The target is the Os02g0631100 protein from the BOP clade: MDRGVELMGCVCRIKNCAVELLEMEEDLVIGMDDDDRDLFWSELQLKTTFLYIDLSRVISSSESDERREALTLLTNKLFYFLEELTDAVTSGSVSFTKLCYGDAAQALREVVAFLAPPQ

The starting binder is an antibody Fv: VH: QVQLQQSGPRLVRPSQTLSLTCAISGDSITKRNVFWSWIRQSPSRGLEWLGRTYAGIGSYNDYAVSVKSRITVNPDTSRNQFTLQLNSVTPEDTALYYCARELLLVLSGRRAILDYWGQGTLVTVSS VL: QSALTQPASVSGSPGQSITISCTGTSSDIGGFNAVNWYQQHPDKAPKVLLYEVSKRASGVSSRFSGSKSGNTASLTISGLQAEDQADYHCSSLASDAGWVFGGGTKLTVL

Backbone model:
Amino acid sequence: MDRGVELMGCVCRIKNCAVELLEMEEDLVIGMDDDDRDLFWSELQLKTTFLYIDLSRVISSSESDERREALTLLTNKLFYFLEELTDAVTSGSVSFTKLCYGDAAQALREVVAFLAPPQ
Amino acid sequence: QVQLQQSGPRLVRPSQTLSLTCAISGDSITKRNVFWSWIRQSPSRGLEWLGRTYAGIGSYNDYAVSVKSRITVNPDTSRNQFTLQLNSVTPEDTALYYCARELLLVLSGRRAILDYWGQGTLVTVSS
Amino acid sequence: QSALTQPASVSGSPGQSITISCTGTSSDIGGFNAVNWYQQHPDKAPKVLLYEVSKRASGVSSRFSGSKSGNTASLTISGLQAEDQADYHCSSLASDAGWVFGGGTKLTVL
Repeated sequence: MDRGVELMGCVCRIKNCAVELLEMEEDLVIGMDDDDRDLFWSELQLKTTFLYIDLSRVISSSESDERREALTLLTNKLFYFLEELTDAVTSGSVSFTKLCYGDAAQALREVVAFLAPPQ
Repeated sequence: QVQLQQSGPRLVRPSQTLSLTCAISGDSITKRNVFWSWIRQSPSRGLEWLGRTYAGIGSYNDYAVSVKSRITVNPDTSRNQFTLQLNSVTPEDTALYYCARELLLVLSGRRAILDYWGQGTLVTVSS
Repeated sequence: QSALTQPASVSGSPGQSITISCTGTSSDIGGFNAVNWYQQHPDKAPKVLLYEVSKRASGVSSRFSGSKSGNTASLTISGLQAEDQADYHCSSLASDAGWVFGGGTKLTVL
């Protein structure tokens, strides 16, 4: 498989995952029951695992030390906020979870913007 | 209780395809947050992870760089099993091949483990 | 080349304690708590002993303990028994999402 085609596949999956993660904020409603919270947690964990794998591949395949270092920093920031978001979900506080979601969403948008084609 | 039972040919000629099967009992191949991996072991390289498949919602495969151009891992959900195909083999692919269940949660403690292994299949690549 | 460095062999007498080291980099052992140890008896598949650096798998004796500092993980076996004679492998999740393994350590119980 051509390396360029593989990286395009990784980037496409990252962008699709980002859309799905950003849309999940709408599922956070006051009064969520335990089943809804467990589903949200499970989806967050699964999407985050795929995101980690695809970003790791893109970082490892970067041709430029500068781009690799920049994406590494953005990815570390993203996963720091995703970790806080995961902890917030387990706390059961919807309002705290929404606050943590804001930080994760911003970090996620920065990663996606970085992966957009240069002009 | 989880058991992985391997099967497949033990002798393969150079340039042919190595094909192995791993049957799962006591668990489902479609279990969420569970991946299914192949690992091989040789005296010269020790244990070497080859790749993984996810057969839950939105299937996904991920392969080690060293074999990426030659490997395919396919789940068969109807038979609760998964296969390894390694194309264009050489004598350097002679190894003891294992399948394993992989738990991979990268958040909340980054829990990752290969917790159940198949019995192993020694595959010899020789004329 | 294996990504993680282990001693090729170690030995001890029954009742003694031994420690097996496993050294990697910041891209594996140093960066992740997904550090595992496997025991492998001759002609058997590897069996997980420890995961997440120090957690014992179900049924594993408290004689087995693990730790890490920086880029080096350690497996300690106390109260050595003849049945502990085996190969021991360390592993870690790596920054490319793959698994890396040590070269293995043959433990001989004298």

Binder residues carry the prefix H: (heavy chain) or L: (light chain) and are numbered sequentially along each chain; target residues have no prefix. All structures and effects on binding are computed, not measured.

The site is helical, with a largely nonpolar center of Leu46, Thr49, Phe50, Tyr52 and Ile53. In the starting design, H:Phe35, H:Tyr54, H:Tyr60, H:Leu104, H:Val106, L:Phe32 and L:Ala97 cover this center. Around it, H:Arg32 forms a salt bridge with Glu43, H:Asp62 with Arg57, and H:Lys68 with Glu6.

Design 1 combines H:asparagine 33 to tyrosine with H:serine 108 to glycine; predicted binding drops sharply. In CDR-H1, H:Asn33 only grazes Ser42, Gln45 and Leu46, while H:Ser108 in CDR-H3 hydrogen-bonds to Gln45 and, through a backbone interaction, to Glu83. The variant cannot be placed reliably, and the effects of added bulk and a lost hydroxyl cannot be separated.

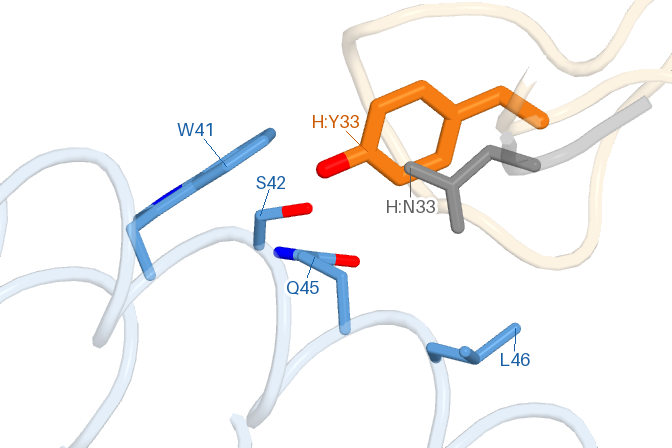
H:asparagine 33 (old side chain, gray) to tyrosine (new, orange) is overlaid on the earlier pose, with target residues Trp41, Ser42, Gln45 and Leu46 in blue. Here and below, any dashes link polar atoms that lie close in one sampled model; the discussion ignores those that don't recur across predictions.

Design 2, H:phenylalanine 35 to leucine with H:tyrosine 60 to methionine, amounts to a large downgrade in predicted binding. H:Phe35 in CDR-H1 rests on Thr49 and Phe50; H:Tyr60 in CDR-H2 lies against Arg13, Phe50 and Ile53 and hydrogen-bonds to Asp54. No dependable pose remains, suggesting that the surface around Phe50 needs at least one of these rings.

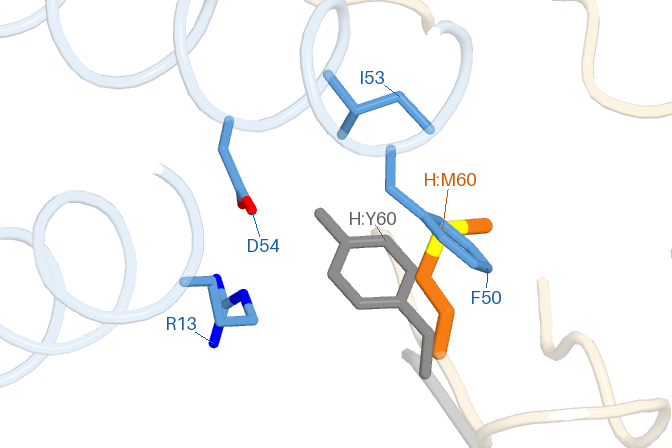
H:tyrosine 60 to methionine is overlaid on the earlier pose beside Arg13, Phe50, Ile53 and Asp54.

In design 3, the model indicates that H:alanine 112 to glycine greatly weakens the interface. This CDR-H3 alanine has no persistent target contact, and the variant's placement is uncertain, so contacts do not explain the result. Glycine may make the loop too flexible.

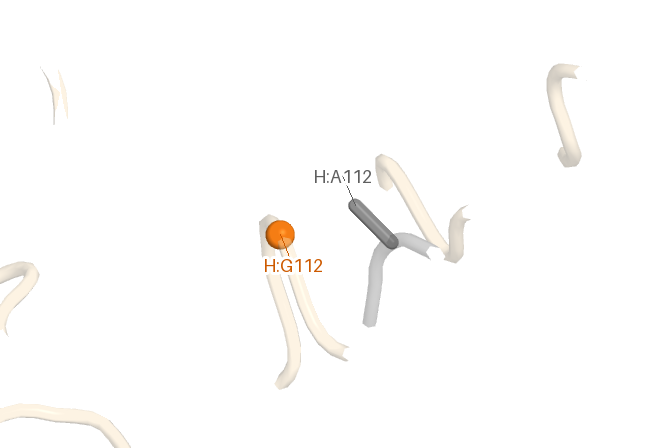
H:alanine 112 to glycine is shown with no target residue near enough to draw.

Design 4 introduces H:leucine 104 to glutamate; computed binding falls steeply. The CDR-H3 leucine sits against Thr49, whereas the glutamate variant finds no reliable pose. Burying a charge in this largely nonpolar patch is probably costly.

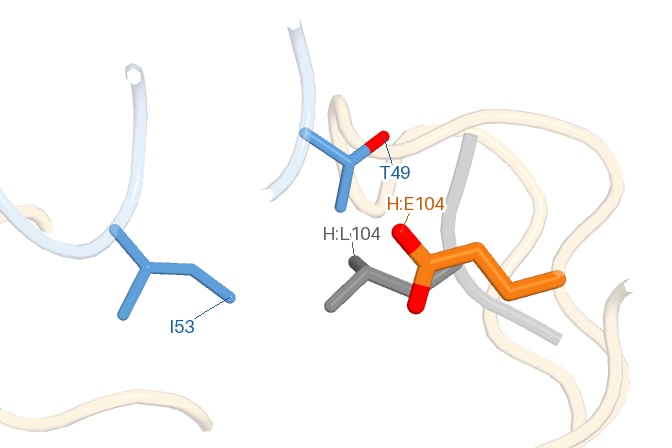
H:leucine 104 to glutamate is overlaid on the earlier pose near Thr49 and Ile53.

Design 5, L:glycine 98 to arginine, is a large upgrade in predicted binding and replaces the start as the best design so far. The CDR-L3 glycine makes no lasting contact, but arginine lies against Arg57. Arginines can stack despite their like charges, which may help here. Elsewhere, H:Leu105 meets Gln45 and L:Ser95 gains a backbone hydrogen bond with Tyr52, while the hydrogen bonds from H:Tyr63 to Arg57 and H:Ser108 to Gln45 disappear.

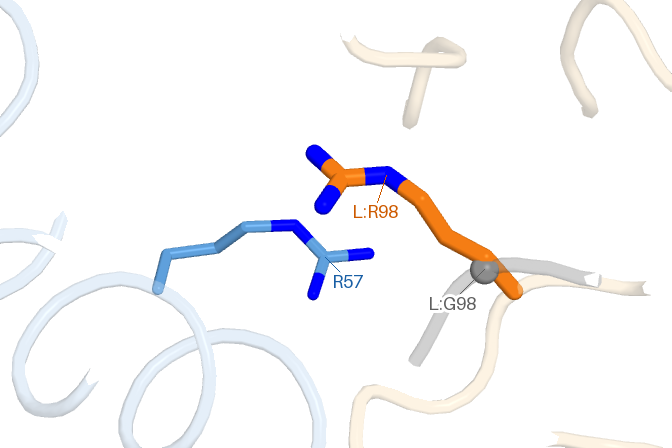
L:glycine 98 to arginine is shown beside Arg57.

In design 6, H:tyrosine 60 to aspartate with H:valine 106 to tyrosine severely weakens the modelled interface. H:Tyr60 contacts Arg13, Phe50, Ile53 and Asp54, and H:Val106 in CDR-H3 contacts Thr49 and Tyr52. The variant has no trustworthy placement. Aspartate may repel Asp54, tyrosine may overfill the valine's space, or both.

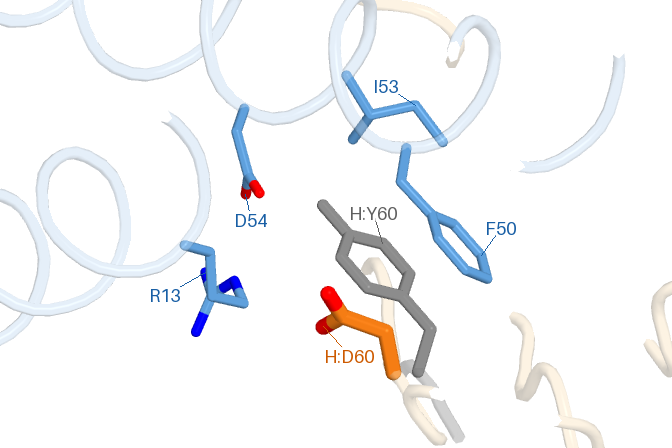
H:tyrosine 60 to aspartate is overlaid on the earlier pose with Arg13, Phe50, Ile53 and Asp54.

Design 7 tests H:leucine 104 to phenylalanine; predicted binding drops. The ring keeps leucine's contact with Thr49 and adds Tyr52 and Ile53, and H:Val106 reaches Phe79. However, H:Leu105 leaves Gln45, H:Leu107 leaves Phe79, and H:Asn33 loses a hydrogen bond to the Ser42 backbone. The larger side chain may gain packing at its neighbors' expense.

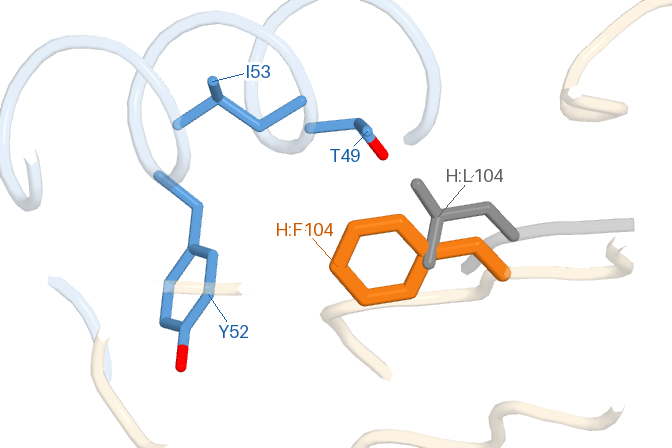
H:leucine 104 to phenylalanine is shown with Thr49, Tyr52 and Ile53.

Design 8 pairs H:glycine 58 to tyrosine with H:leucine 104 to phenylalanine; it counts as a predicted upgrade, and both replacements are carried forward. Where the CDR-H2 glycine has no stable contact, H:Tyr58 covers Leu46 and Phe50 and hydrogen-bonds to Glu20. H:Phe104 again meets Thr49, Tyr52 and Ile53, now with a backbone hydrogen bond to Thr49, although H:Tyr60 loses its bond to Asp54. Only H:Tyr58 distinguishes this design from design 7, so it appears to drive the gain.

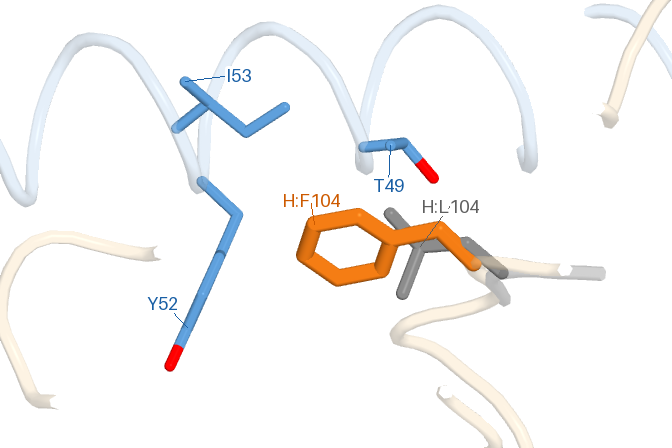
H:leucine 104 to phenylalanine is shown in design 8 against Thr49, Tyr52 and Ile53.

For design 9, the model finds that L:arginine 98 to tyrosine weakens the interface. In the best design so far, L:Arg98 both leans on Arg57 and forms a salt bridge with Glu6. Tyrosine preserves the packing but cannot supply the charge, a likely reason for the decline.

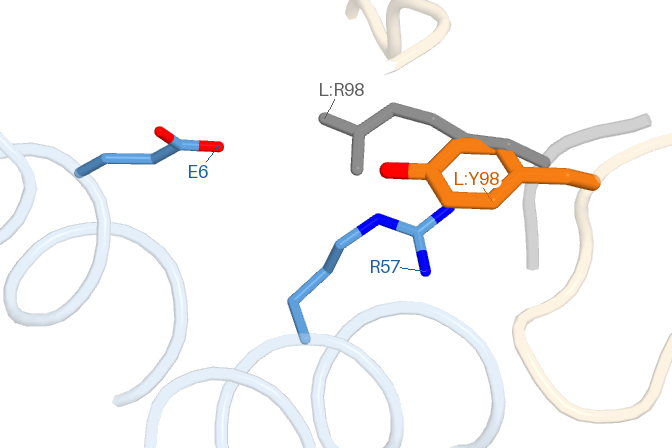
L:arginine 98 to tyrosine is shown with Glu6 and Arg57.

Design 10 tries L:arginine 98 to leucine; computed binding decreases. Leucine holds neither Glu6 nor Arg57. Alongside the glycine and tyrosine results, this suggests that the position benefits from both reach and positive charge.

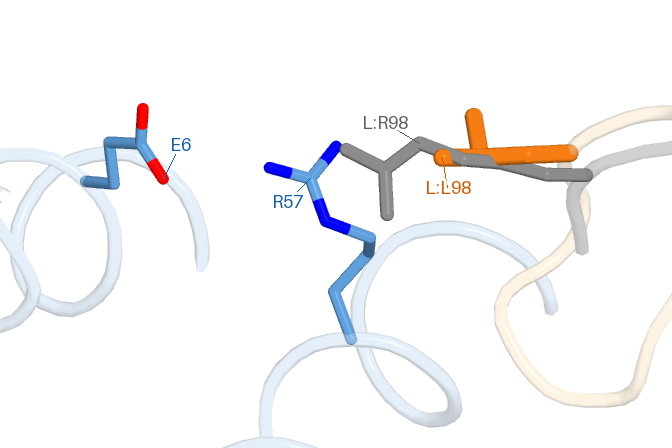
L:arginine 98 to leucine is shown near Glu6 and Arg57.

Design 11, L:tryptophan 99 to valine, represents an upgrade in predicted binding and becomes the best design so far. Neither residue at this CDR-L3 position consistently touches the target, so the effect is presumably indirect, perhaps letting CDR-H3 settle differently. H:Arg111 now packs against and hydrogen-bonds to Tyr52. H:Ser108 regains its bond to Gln45 but loses that to Glu83, and H:Val106 leaves Thr48.

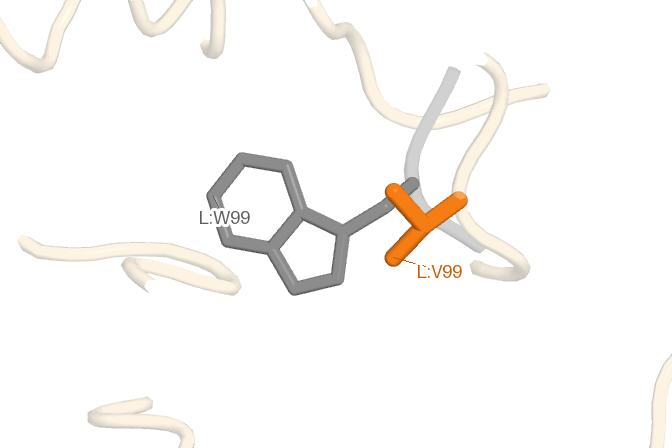
L:tryptophan 99 to valine is shown with no target residue within drawing range.

In design 12, L:aspartate 96 to serine with L:alanine 97 to lysine is predicted to weaken the interface. In CDR-L3, L:Asp96 has a backbone hydrogen bond with Arg57, whereas serine merely brushes Ser56. Lysine retains alanine's contact with Ile53, adds Tyr52 and hydrogen-bonds to Ser56, but H:Tyr60 loses Arg13 and H:Val106 loses Phe79. Neither replacement can be blamed individually.

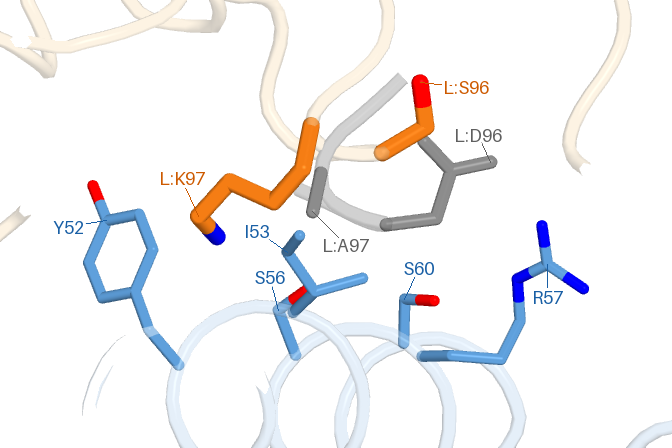
L:aspartate 96 to serine and L:alanine 97 to lysine are shown with Tyr52, Ile53, Ser56, Arg57 and Ser60.

Design 13 introduces H:phenylalanine 104 to valine; modelled binding falls. Valine still touches Thr49 but gives up the backbone hydrogen bond and the packing with Tyr52 and Ile53. H:Ser108 and H:Arg111 also lose their hydrogen bonds. Since leucine touches only Thr49 yet outranks phenylalanine in an earlier background, overall loop fit probably matters more than the ring's extra contacts.

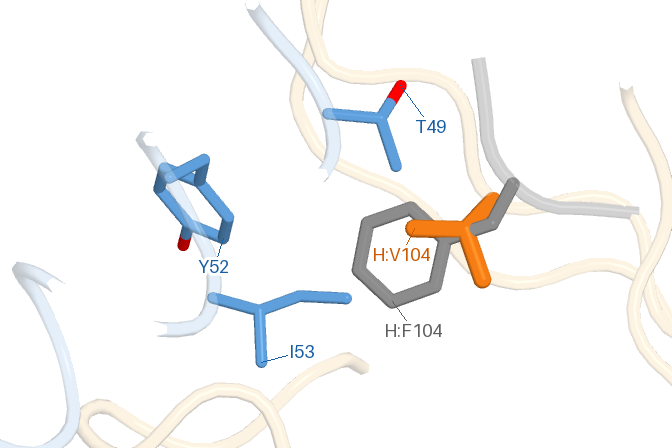
H:phenylalanine 104 to valine is shown beside Thr49, Tyr52 and Ile53.

Design 14, H:serine 108 to threonine, is roughly neutral for predicted binding and is not retained. Serine's hydrogen bond to Gln45 gives way to packing against Trp41, and H:Val106 trades Phe79 for Thr48. The exchanges appear to balance.

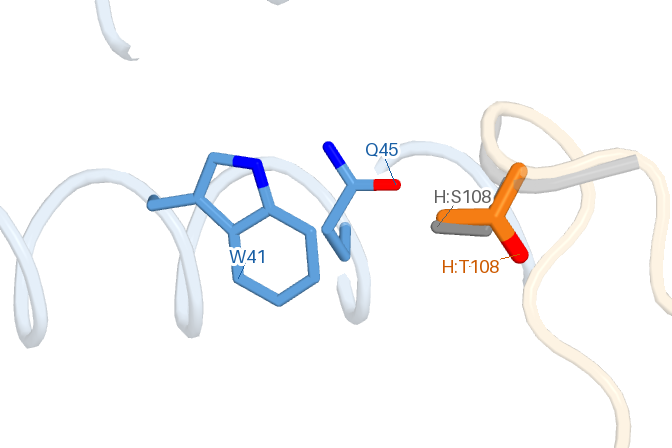
H:serine 108 to threonine is shown with Trp41 and Gln45.

In design 15, the model indicates that H:phenylalanine 35 to tyrosine greatly weakens the interface. Phenylalanine nestles against Thr49, Phe50 and Ile53; with tyrosine the pose shifts, and the ring only skims Tyr52, Ile53 and Ser56. CDR-H2 contacts move toward Phe50 and Ile53, and the salt bridge between H:Arg32 and Glu43 breaks. The original pocket seemingly cannot accommodate a hydroxyl.

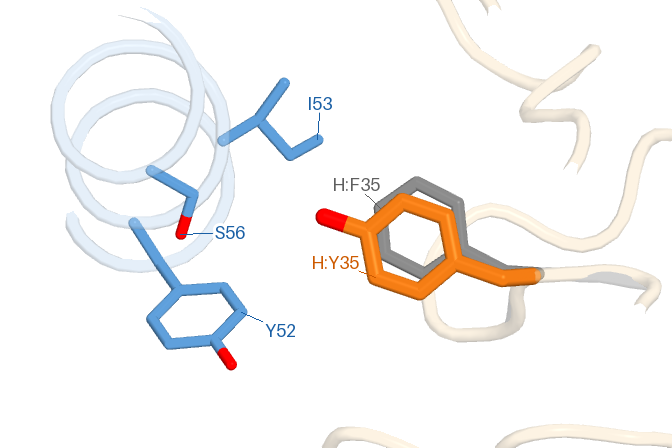
H:phenylalanine 35 to tyrosine is shown near Tyr52, Ile53 and Ser56, with the old binder overlaid on the new pose.

Design 11 ranks highest overall, with a confidently modelled interface and predicted binding far better than the start's. It carries H:Tyr58, H:Phe104, L:Arg98 and L:Val99: VH: QVQLQQSGPRLVRPSQTLSLTCAISGDSITKRNVFWSWIRQSPSRGLEWLGRTYAGIYSYNDYAVSVKSRITVNPDTSRNQFTLQLNSVTPEDTALYYCARELFLVLSGRRAILDYWGQGTLVTVSS VL: QSALTQPASVSGSPGQSITISCTGTSSDIGGFNAVNWYQQHPDKAPKVLLYEVSKRASGVSSRFSGSKSGNTASLTISGLQAEDQADYHCSSLASDARVVFGGGTKLTVL

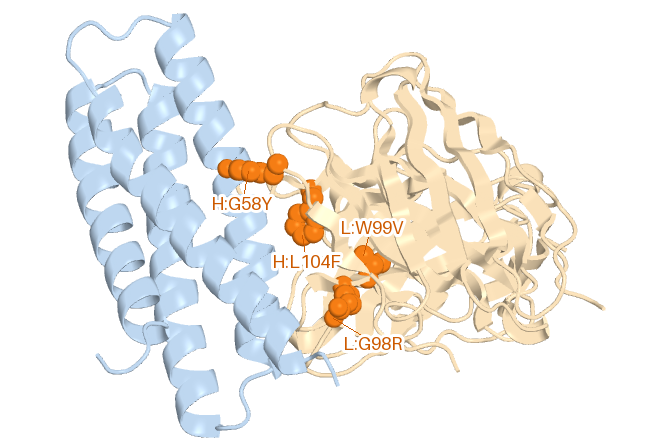
The final complex is shown with the target in pale blue, the binder in pale orange and side chains differing from the start as orange spheres.

For this target, the predictions favor aromatic cover around Leu46 and Phe50, supplied by H:Phe35, H:Tyr54, H:Tyr60 and H:Tyr58, which also reaches Glu20. They favor a sizeable hydrophobic residue at H:104 against Thr49, though phenylalanine is not shown to beat leucine, while H:Val106 and H:Leu107 extend the packing to Phe79 and Leu82. At the edge, they favor complementary charges: H:Arg32 facing Glu43, H:Asp62 facing Arg57, and H:Lys68 and L:Arg98 facing Glu6. Away from direct contact, valine is preferred to tryptophan at L:99, and alanine to glycine at H:112. Serine and threonine serve about equally at H:108.

The predictions disfavor a hydroxyl on the H:35 ring, glutamate or valine at H:104, and uncharged residues at L:98. Removing H:Tyr60, or altering L:Asp96 and L:Ala97, also looks unfavorable, although that evidence comes only from paired replacements.